# Tuning a nanobody against an antirestriction protein

The starting design is a 117-residue nanobody that does not settle into any dependable position on its target, an antirestriction protein from Gammaproteobacteria. The structures and binding effects described here all come from computation, and none has been measured.

Target sequence: MSITRKIVEGKSRTGILPRYIGNQFMHFEQMIYGYANHFVEGYQGGFWKFYSLSNEGFYMSLDSDKEFTFANPDNYFSESMDADTMSIIINLYVYNHLAFKYEHQNSVASARFTKLYLHLNDYATEHPNAATIFRAID

Starting nanobody: QVQLQESGGGLVQPGGSLRLSCAASGFIFSLFGMRWYRQAPGEEREFVAFISRSGSKTNYADSVKGRFTISRDNGKNTLYLQMNSLKPEDTAVYFCVASLYFPVESWGQGTQVTVSS

Computed backbone of the complex, before any changes:
Amino acid sequence: MSITRKIVEGKSRTGILPRYIGNQFMHFEQMIYGYANHFVEGYQGGFWKFYSLSNEGFYMSLDSDKEFTFANPDNYFSESMDADTMSIIINLYVYNHLAFKYEHQNSVASARFTKLYLHLNDYATEHPNAATIFRAID
Amino acid sequence: QVQLQESGGGLVQPGGSLRLSCAASGFIFSLFGMRWYRQAPGEEREFVAFISRSGSKTNYADSVKGRFTISRDNGKNTLYLQMNSLKPEDTAVYFCVASLYFPVESWGQGTQVTVSS
């Protein structure tokens, strides 16, 4: 079955992060920005859209028409891509990080981030830029 | 708690072979890229090889290309380094390294490899 994406706009944005991310939502949001600052060449902030997925997934996506270079020397990856593709990679990195961080500290939080990772990962397999995404997270 | 335990080091003659192993526990091994580093006495730690979480991507330092092969068995939570055509310059302590999440890495204790005639 295809996984569909819905933008969360206007008043619907209120409360959406706590709903999907739980009590760690402020930390999650700051990590998204921190990962973008670290991995994305030329990133200078901006407005991030919220996307809900039909499989109960969620991700933040930078609202930009620019192309960005995402570079992670740790796995020998450096490619230019659109903002949405870059954003999906960042969300996957952050979900993985938080799932690991809370594994022995807060099992409920860890399970939540694991589920969010898996749902976004499933969406990414259907994405037009799937090959780029999976090279970046490998 | 993350644990990485190297084994398989030893004394070998030039031209010989050794296979290093790194047993991993305390994390989901298949979700992380892995590396080997080495450190000779009085020198800084030197990158040797990288393998991605799936094993589909590898990278090697120029000094070991064609002689060393990194591999992993995600079913056994084990990382390997096959070292062939060993040279005295390969003498070092070899470390298994897990790239957990930016900027955190976890390092093993190391295993000594000595290549001497």

Residues are numbered sequentially along each chain, without an antibody numbering scheme. Each step makes one or more swaps in the incumbent, the best design so far, and is judged against it.

## Step 1: L100P

If L100P is engineered into the binder's CDR3, the target is predicted to find it a looser partner. Proline restricts the backbone and removes an amide hydrogen, which can reshape a loop. Neither version docks reliably, however, so contacts cannot explain the decline. The starting design remains the incumbent.

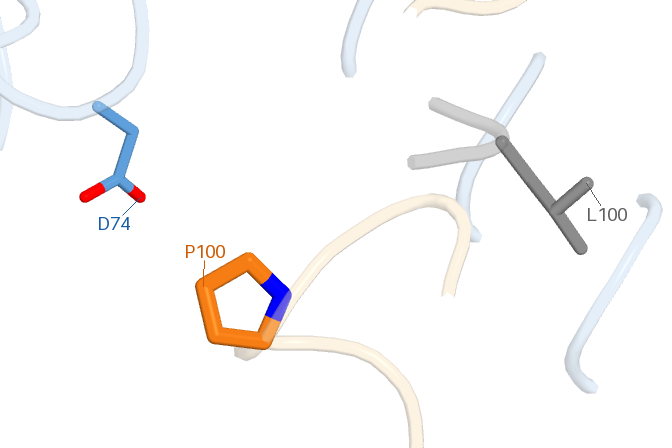
L100P near target D74, with the old binder laid onto the new pose, the old side chain in gray, the new one in orange and target residues in blue. These views use one predicted model apiece and draw its polar contacts as dashes; the text goes by what most predictions agree on, which may be fewer bonds.

## Step 2: F50I and N59E

As for F50I with N59E, both in CDR2, the binder is expected to end up binding worse. One swap trades an aromatic ring for a branched aliphatic group, and the other introduces a negative charge. The binder's placement stays uncertain and the two effects cannot be separated. Both swaps are dropped.

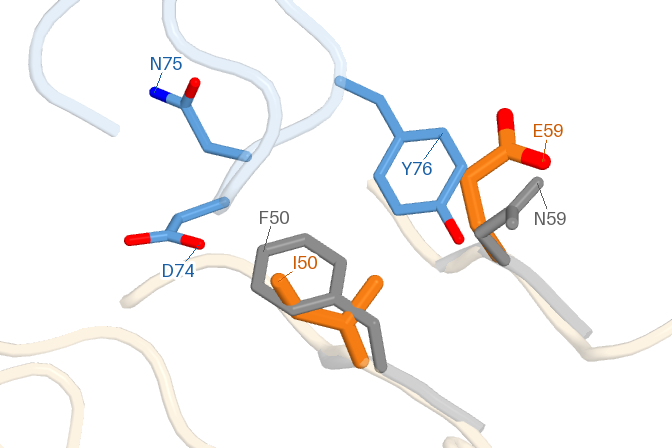
F50I and N59E, shown with target D74, N75 and Y76.

## Step 3: G26T and R53H

Taken together, G26T in CDR1 and R53H in CDR2 may well leave predicted binding about where it is. Threonine limits the freedom that glycine allows, while histidine is shorter than arginine and usually uncharged. With no trustworthy docking before or after, the tie says little about either position, and the incumbent stays.

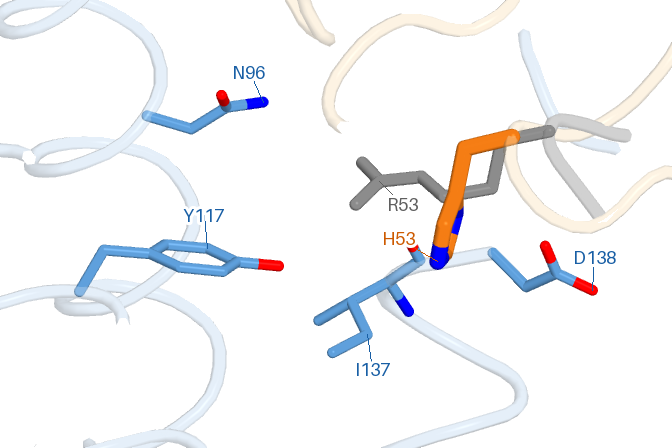
R53H, shown with target N96, Y117, I137 and D138.

## Step 4: G33Y

Following G33Y in CDR1, predicted binding is greatly enhanced. The binder now takes up a definite position, with its Y33 lying against the target's loop residues D74, N75 and D138 and hydrogen bonding to N75.

Glycine has no side chain to offer this polar patch. Tyrosine supplies both a broad ring and a hydroxyl, a combination that plausibly anchors the whole binder. This variant becomes the incumbent.

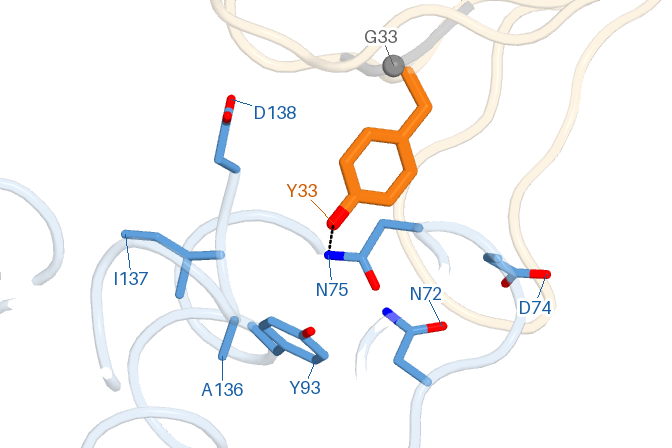
G33Y, shown with target residues including N72, D74, N75 and D138.

## Step 5: F27Y

Against the incumbent, F27Y in CDR1 likely ties on predicted binding. The original ring rests on the target's helical F100, and tyrosine keeps that contact while also reaching target E103. Elsewhere, binder Y101 loses touch with target Y35 and F39. The gain and loss may offset each other, and the swap is not kept.

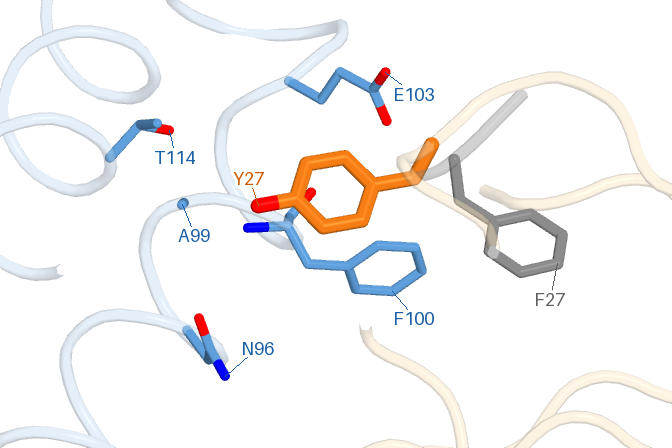
F27Y, shown with target residues including F100 and E103.

## Step 6: F50L and Y101N

The variant carrying F50L in CDR2 and Y101N in CDR3 has lower predicted affinity than the incumbent. Binder L50 retains the phenylalanine's contacts with target N75 and Y76 and adds D74. Binder Y101 spans target Y35, F39, Y93 and N96, whereas asparagine keeps only Y35 and Y93, adding a hydrogen bond to the Y93 backbone.

Binder R35 exchanges its hydrogen bond to the target's D74 backbone for a salt bridge with that residue, and binder R53 loses its bond to target Y117. A small amide may cover this largely aromatic patch poorly, but neither swap is isolated. Both are discarded.

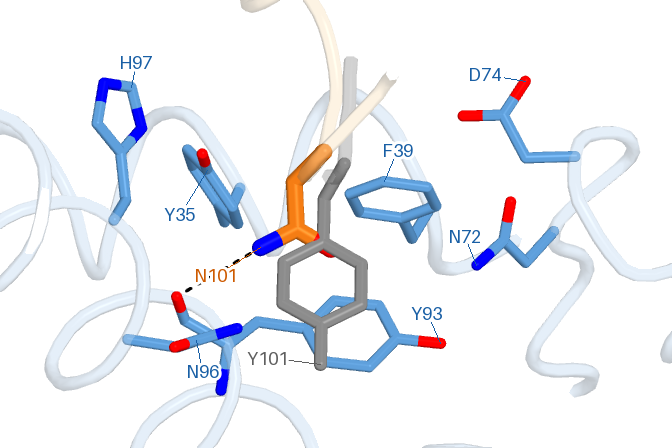
Y101N, shown with target residues including Y35, F39, Y93 and N96.

## Step 7: N59G and Y101W

If N59G in CDR2 and Y101W in CDR3 are engineered in together, the target is predicted to find the binder a much looser partner. In the incumbent, N59 touches and hydrogen bonds to target Y76, while Y101 lies against target Y35, F39, Y93 and N96. The variant no longer docks convincingly. Losing the amide, adding the bulkier indole, or both could be responsible, and neither swap is retained.

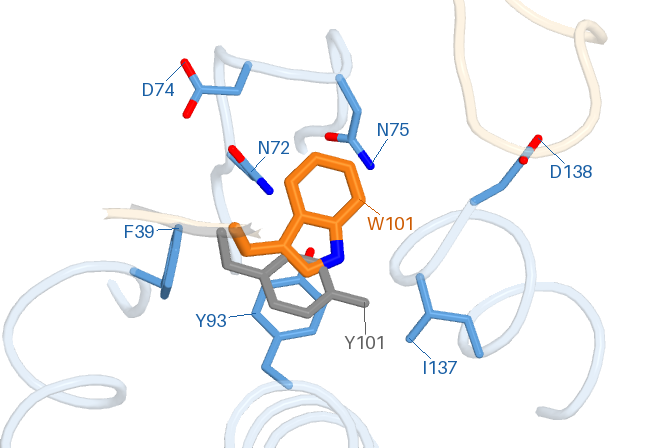
Y101W, shown with target residues including F39, Y93 and I137.

## Step 8: F32Y

As for F32Y in CDR1, the binder ends up with worse predicted binding. Either ring sits against target F100, and the added hydroxyl finds no partner on the target. Binder Y101 gains a hydrogen bond to the target's I137 backbone, so the contacts do not readily explain the decline. An unsatisfied hydroxyl is one possible cost. The incumbent is unchanged.

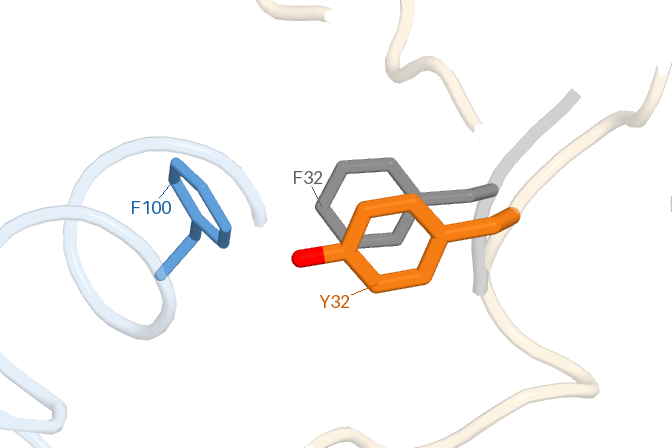
F32Y, shown with target F100.

## Step 9: R35P

Taken alone, R35P at the end of CDR1 may well weaken binding, according to the prediction. Binder R35 donates a hydrogen bond to the backbone of target D74, while proline makes no lasting contact. Binder Y101 gains the bond to the target's I137 backbone but leaves target Y35.

A long, positive side chain probably suits this acidic loop, and proline may also disturb the binder's own backbone. Arginine stays.

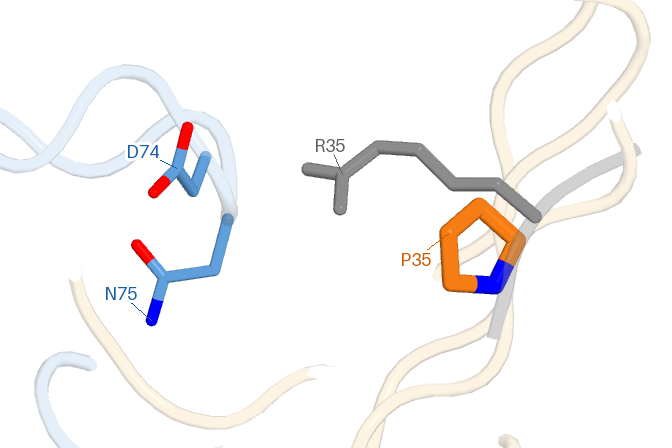
R35P, shown with target D74 and N75.

## Step 10: N59G

Following N59G on its own, predicted binding is sharply reduced. This CDR2 swap removes the side chain that touches and hydrogen bonds to target Y76, and the binder's placement again becomes uncertain.

N59G is thus enough to produce a setback like that of step 7, which leaves the effect of Y101W unknown. The asparagine appears to secure this edge of the interface, and the incumbent keeps it.

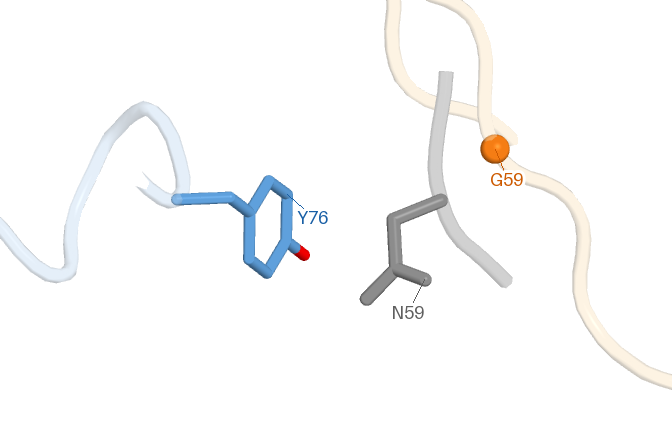
N59G, shown with target Y76.

## Step 11: L31F

Against the incumbent, L31F in CDR1 likely wins on predicted binding. Leucine touches target N96, while phenylalanine extends to target Y117 as well. Binder Y101 also shifts, bonding to the target's I137 backbone and giving up target Y35 and F39.

The larger, flat side chain seems well suited to bridging these helical residues and meeting the tyrosine ring. L31F joins G33Y in the new incumbent.

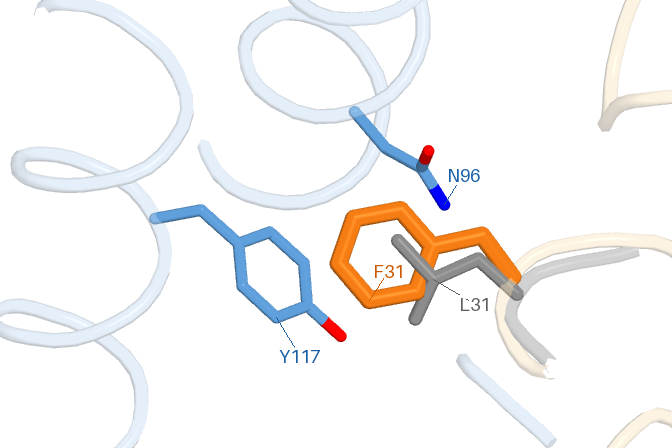
L31F, shown with target N96 and Y117.

## Step 12: F102Y

The F102Y variant, altered in CDR3, has lower predicted affinity than the incumbent. Both rings lie against target H38 and F39, and the tyrosine adds a hydrogen bond to target Y35 through its own backbone. Nearby, binder V104 loses contact with target H97.

The new hydroxyl itself makes no bond to the target, so it may add bulk and polarity without compensation. Phenylalanine is retained.

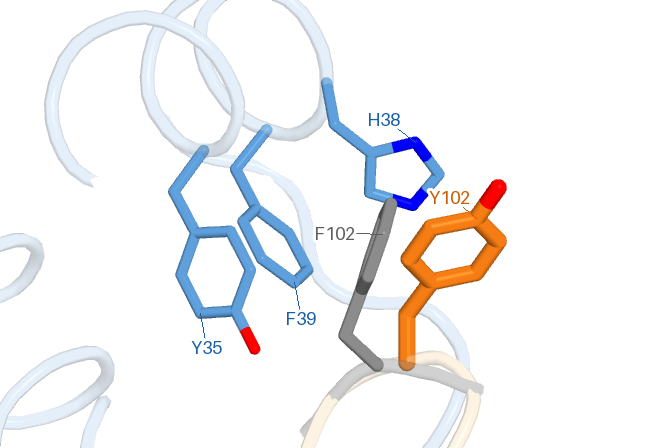
F102Y, shown with target Y35, H38 and F39.

## Step 13: F32Y and L100P

If F32Y in CDR1 and L100P in CDR3 are engineered in together, the target is predicted to find the binder a tighter partner. Binder Y32 keeps the contact with target F100 and now also touches target N96, hydrogen bonding to its backbone. Binder P100 retains leucine's contacts with target N96 and F100 and adds H97.

The surroundings adjust too. Binder Q1 and V2 reach target H104 and E103, respectively, and binder Y33 bonds to the target's D138 backbone. Binder V2 and F27 leave target F100, and binder F31 no longer rests against target N96.

Each swap fared worse alone in an earlier design. Proline may position the loops so that the tyrosine hydroxyl finds a partner, or the changes adopted since may matter. Credit belongs to the pair, and both enter the incumbent.

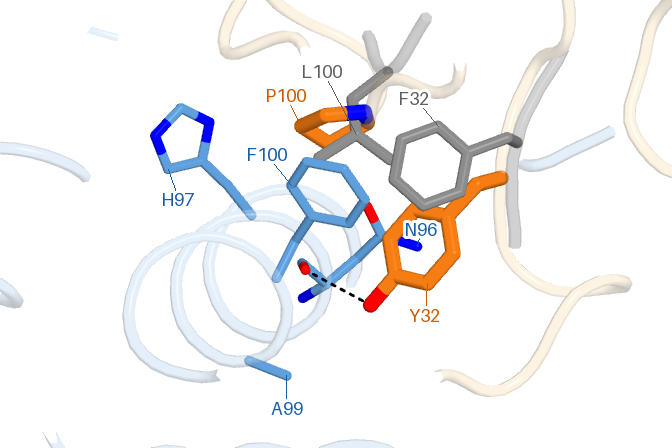
L100P and F32Y, shown with target N96, H97, A99 and F100.

## Step 14: S52R

As for S52R in CDR2, the binder is expected to end up binding far worse. Serine touches target D138 and hydrogen bonds to it. Arginine still touches D138 but bonds instead to the target's N75 backbone.

Binder Y33 and F50 gain contact with target N75 and Y76, respectively. However, Y33 loses its bond to target N72 and its contact with target D74, and binder Y32 loses its bond to target N96. Despite the attractive charge, arginine is probably too long for a site that serine fits closely. The swap is rejected.

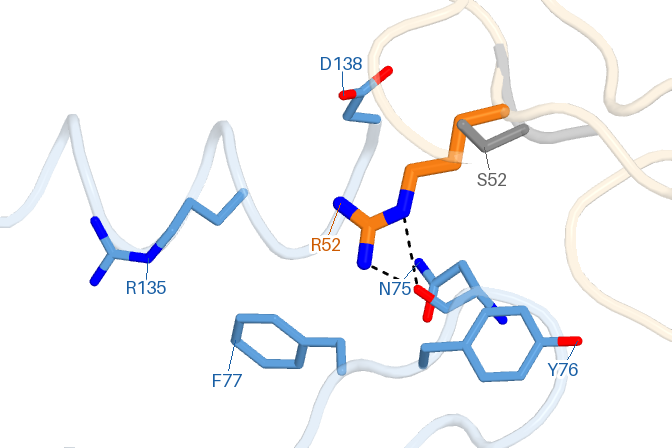
S52R, shown with target residues including N75, Y76 and D138.

## Step 15: G26T and F102V

Taken together, G26T in CDR1 and F102V in CDR3 may well weaken predicted binding severely. Binder G26 only grazes target E103, whereas threonine hydrogen bonds to it. Binder V102 keeps target Y35 and F39 but loses the ring's contact with H38.

Binder F27 and Y32 also bond to target E103, and binder F31 meets target A99. In exchange, Y32 loses its bond to target N96, and binder Q1 and V2 leave target H104 and E103. Valine may underfill the aromatic patch, or threonine may displace CDR1. The earlier tie involving G26T lacked a reliable structure and cannot settle the matter. Neither swap is kept.

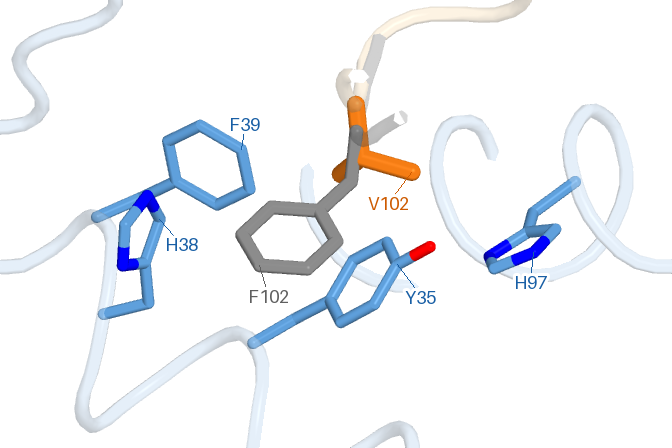
F102V, shown with target Y35, H38, F39 and H97.

## Step 16: P103G

Following P103G in CDR3, predicted binding is enhanced. Proline makes no persistent contact, and glycine only brushes target H97. The larger change is next door, where the backbone of binder F102 now hydrogen bonds to target Y35 and H97. Binder V2 regains target F100, while binder Y33 loses contact with target D74.

Glycine's flexibility probably lets the loop turn its backbone toward the target, showing how a residue can matter through its neighbors. The swap is carried forward.

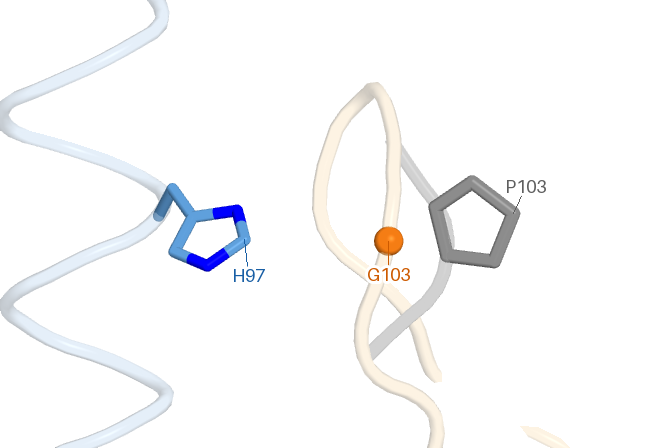
P103G, shown with target H97.

## Step 17: F50N and S106N

Against the incumbent, F50N in CDR2 with S106N in CDR3 likely loses heavily on predicted binding. Binder F50 rests against target D74, which asparagine scarcely reaches. Serine and asparagine at binder position 106 both touch target F100.

Binder K57 gains a bond to the target's N75 backbone, and binder N59 gains packing against target Y76. Binder T58 and Y32 lose their bonds to target Y76 and N96, respectively, and binder A98 leaves target F100. Removing the ring may loosen support for the interface, but S106N could also contribute. Both swaps are dropped.

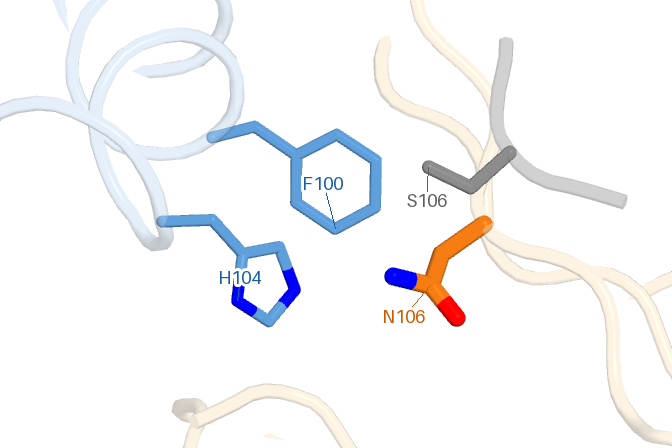
S106N, shown with target F100 and H104.

## The final design

The best design carries L31F, F32Y, G33Y, L100P and P103G. It docks with confidence and is predicted to bind far better than the starting nanobody.

Final sequence: QVQLQESGGGLVQPGGSLRLSCAASGFIFSFYYMRWYRQAPGEEREFVAFISRSGSKTNYADSVKGRFTISRDNGKNTLYLQMNSLKPEDTAVYFCVASPYFGVESWGQGTQVTVSS

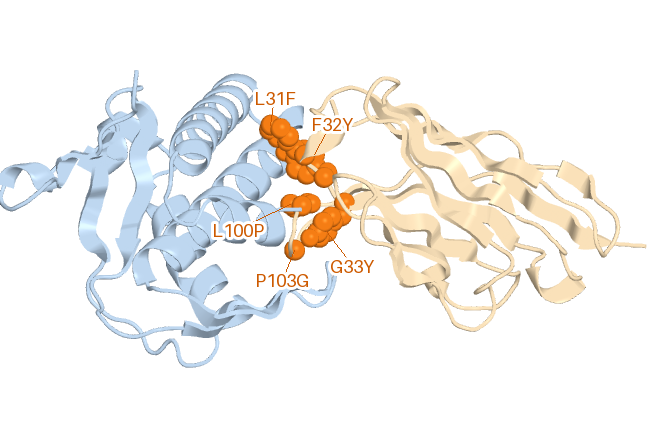
The whole final complex, with the target in pale blue, the binder in pale orange and side chains that differ from the start as orange spheres.

## What this target wants from a binder

At the target's polar patch of N72, D74, N75, Y76 and D138, the predictions favor well-placed hydrogen-bonding groups. Binder Y33 brings a large predicted gain and links target N72, N75 and D138. Binder R35 pairs with target D74, and binder N59 bonds to target Y76. The small binder serines 52, 54 and 56 gather around target D138, with binder R53 alongside.

On the target's helices, the predictions favor rings. Binder F31 meets target Y117, binder Y101 meets Y93, N96 and I137, and binder F102 meets Y35, H38 and F39. Binder Y32 and P100 are favored as a pair around target N96, H97 and F100, with a flexible glycine at binder position 103.

The predictions argue against glycine at binder position 59, proline at 35, arginine at 52 and tyrosine at 102. Replacing the rings at binder positions 50, 101 or 102 with nonaromatic residues also fares poorly, though only combined swaps test this. Throughout, a new hydrogen bond alone does not ensure better predicted binding, and the favored swaps are those that appear to fit with the rest of the interface.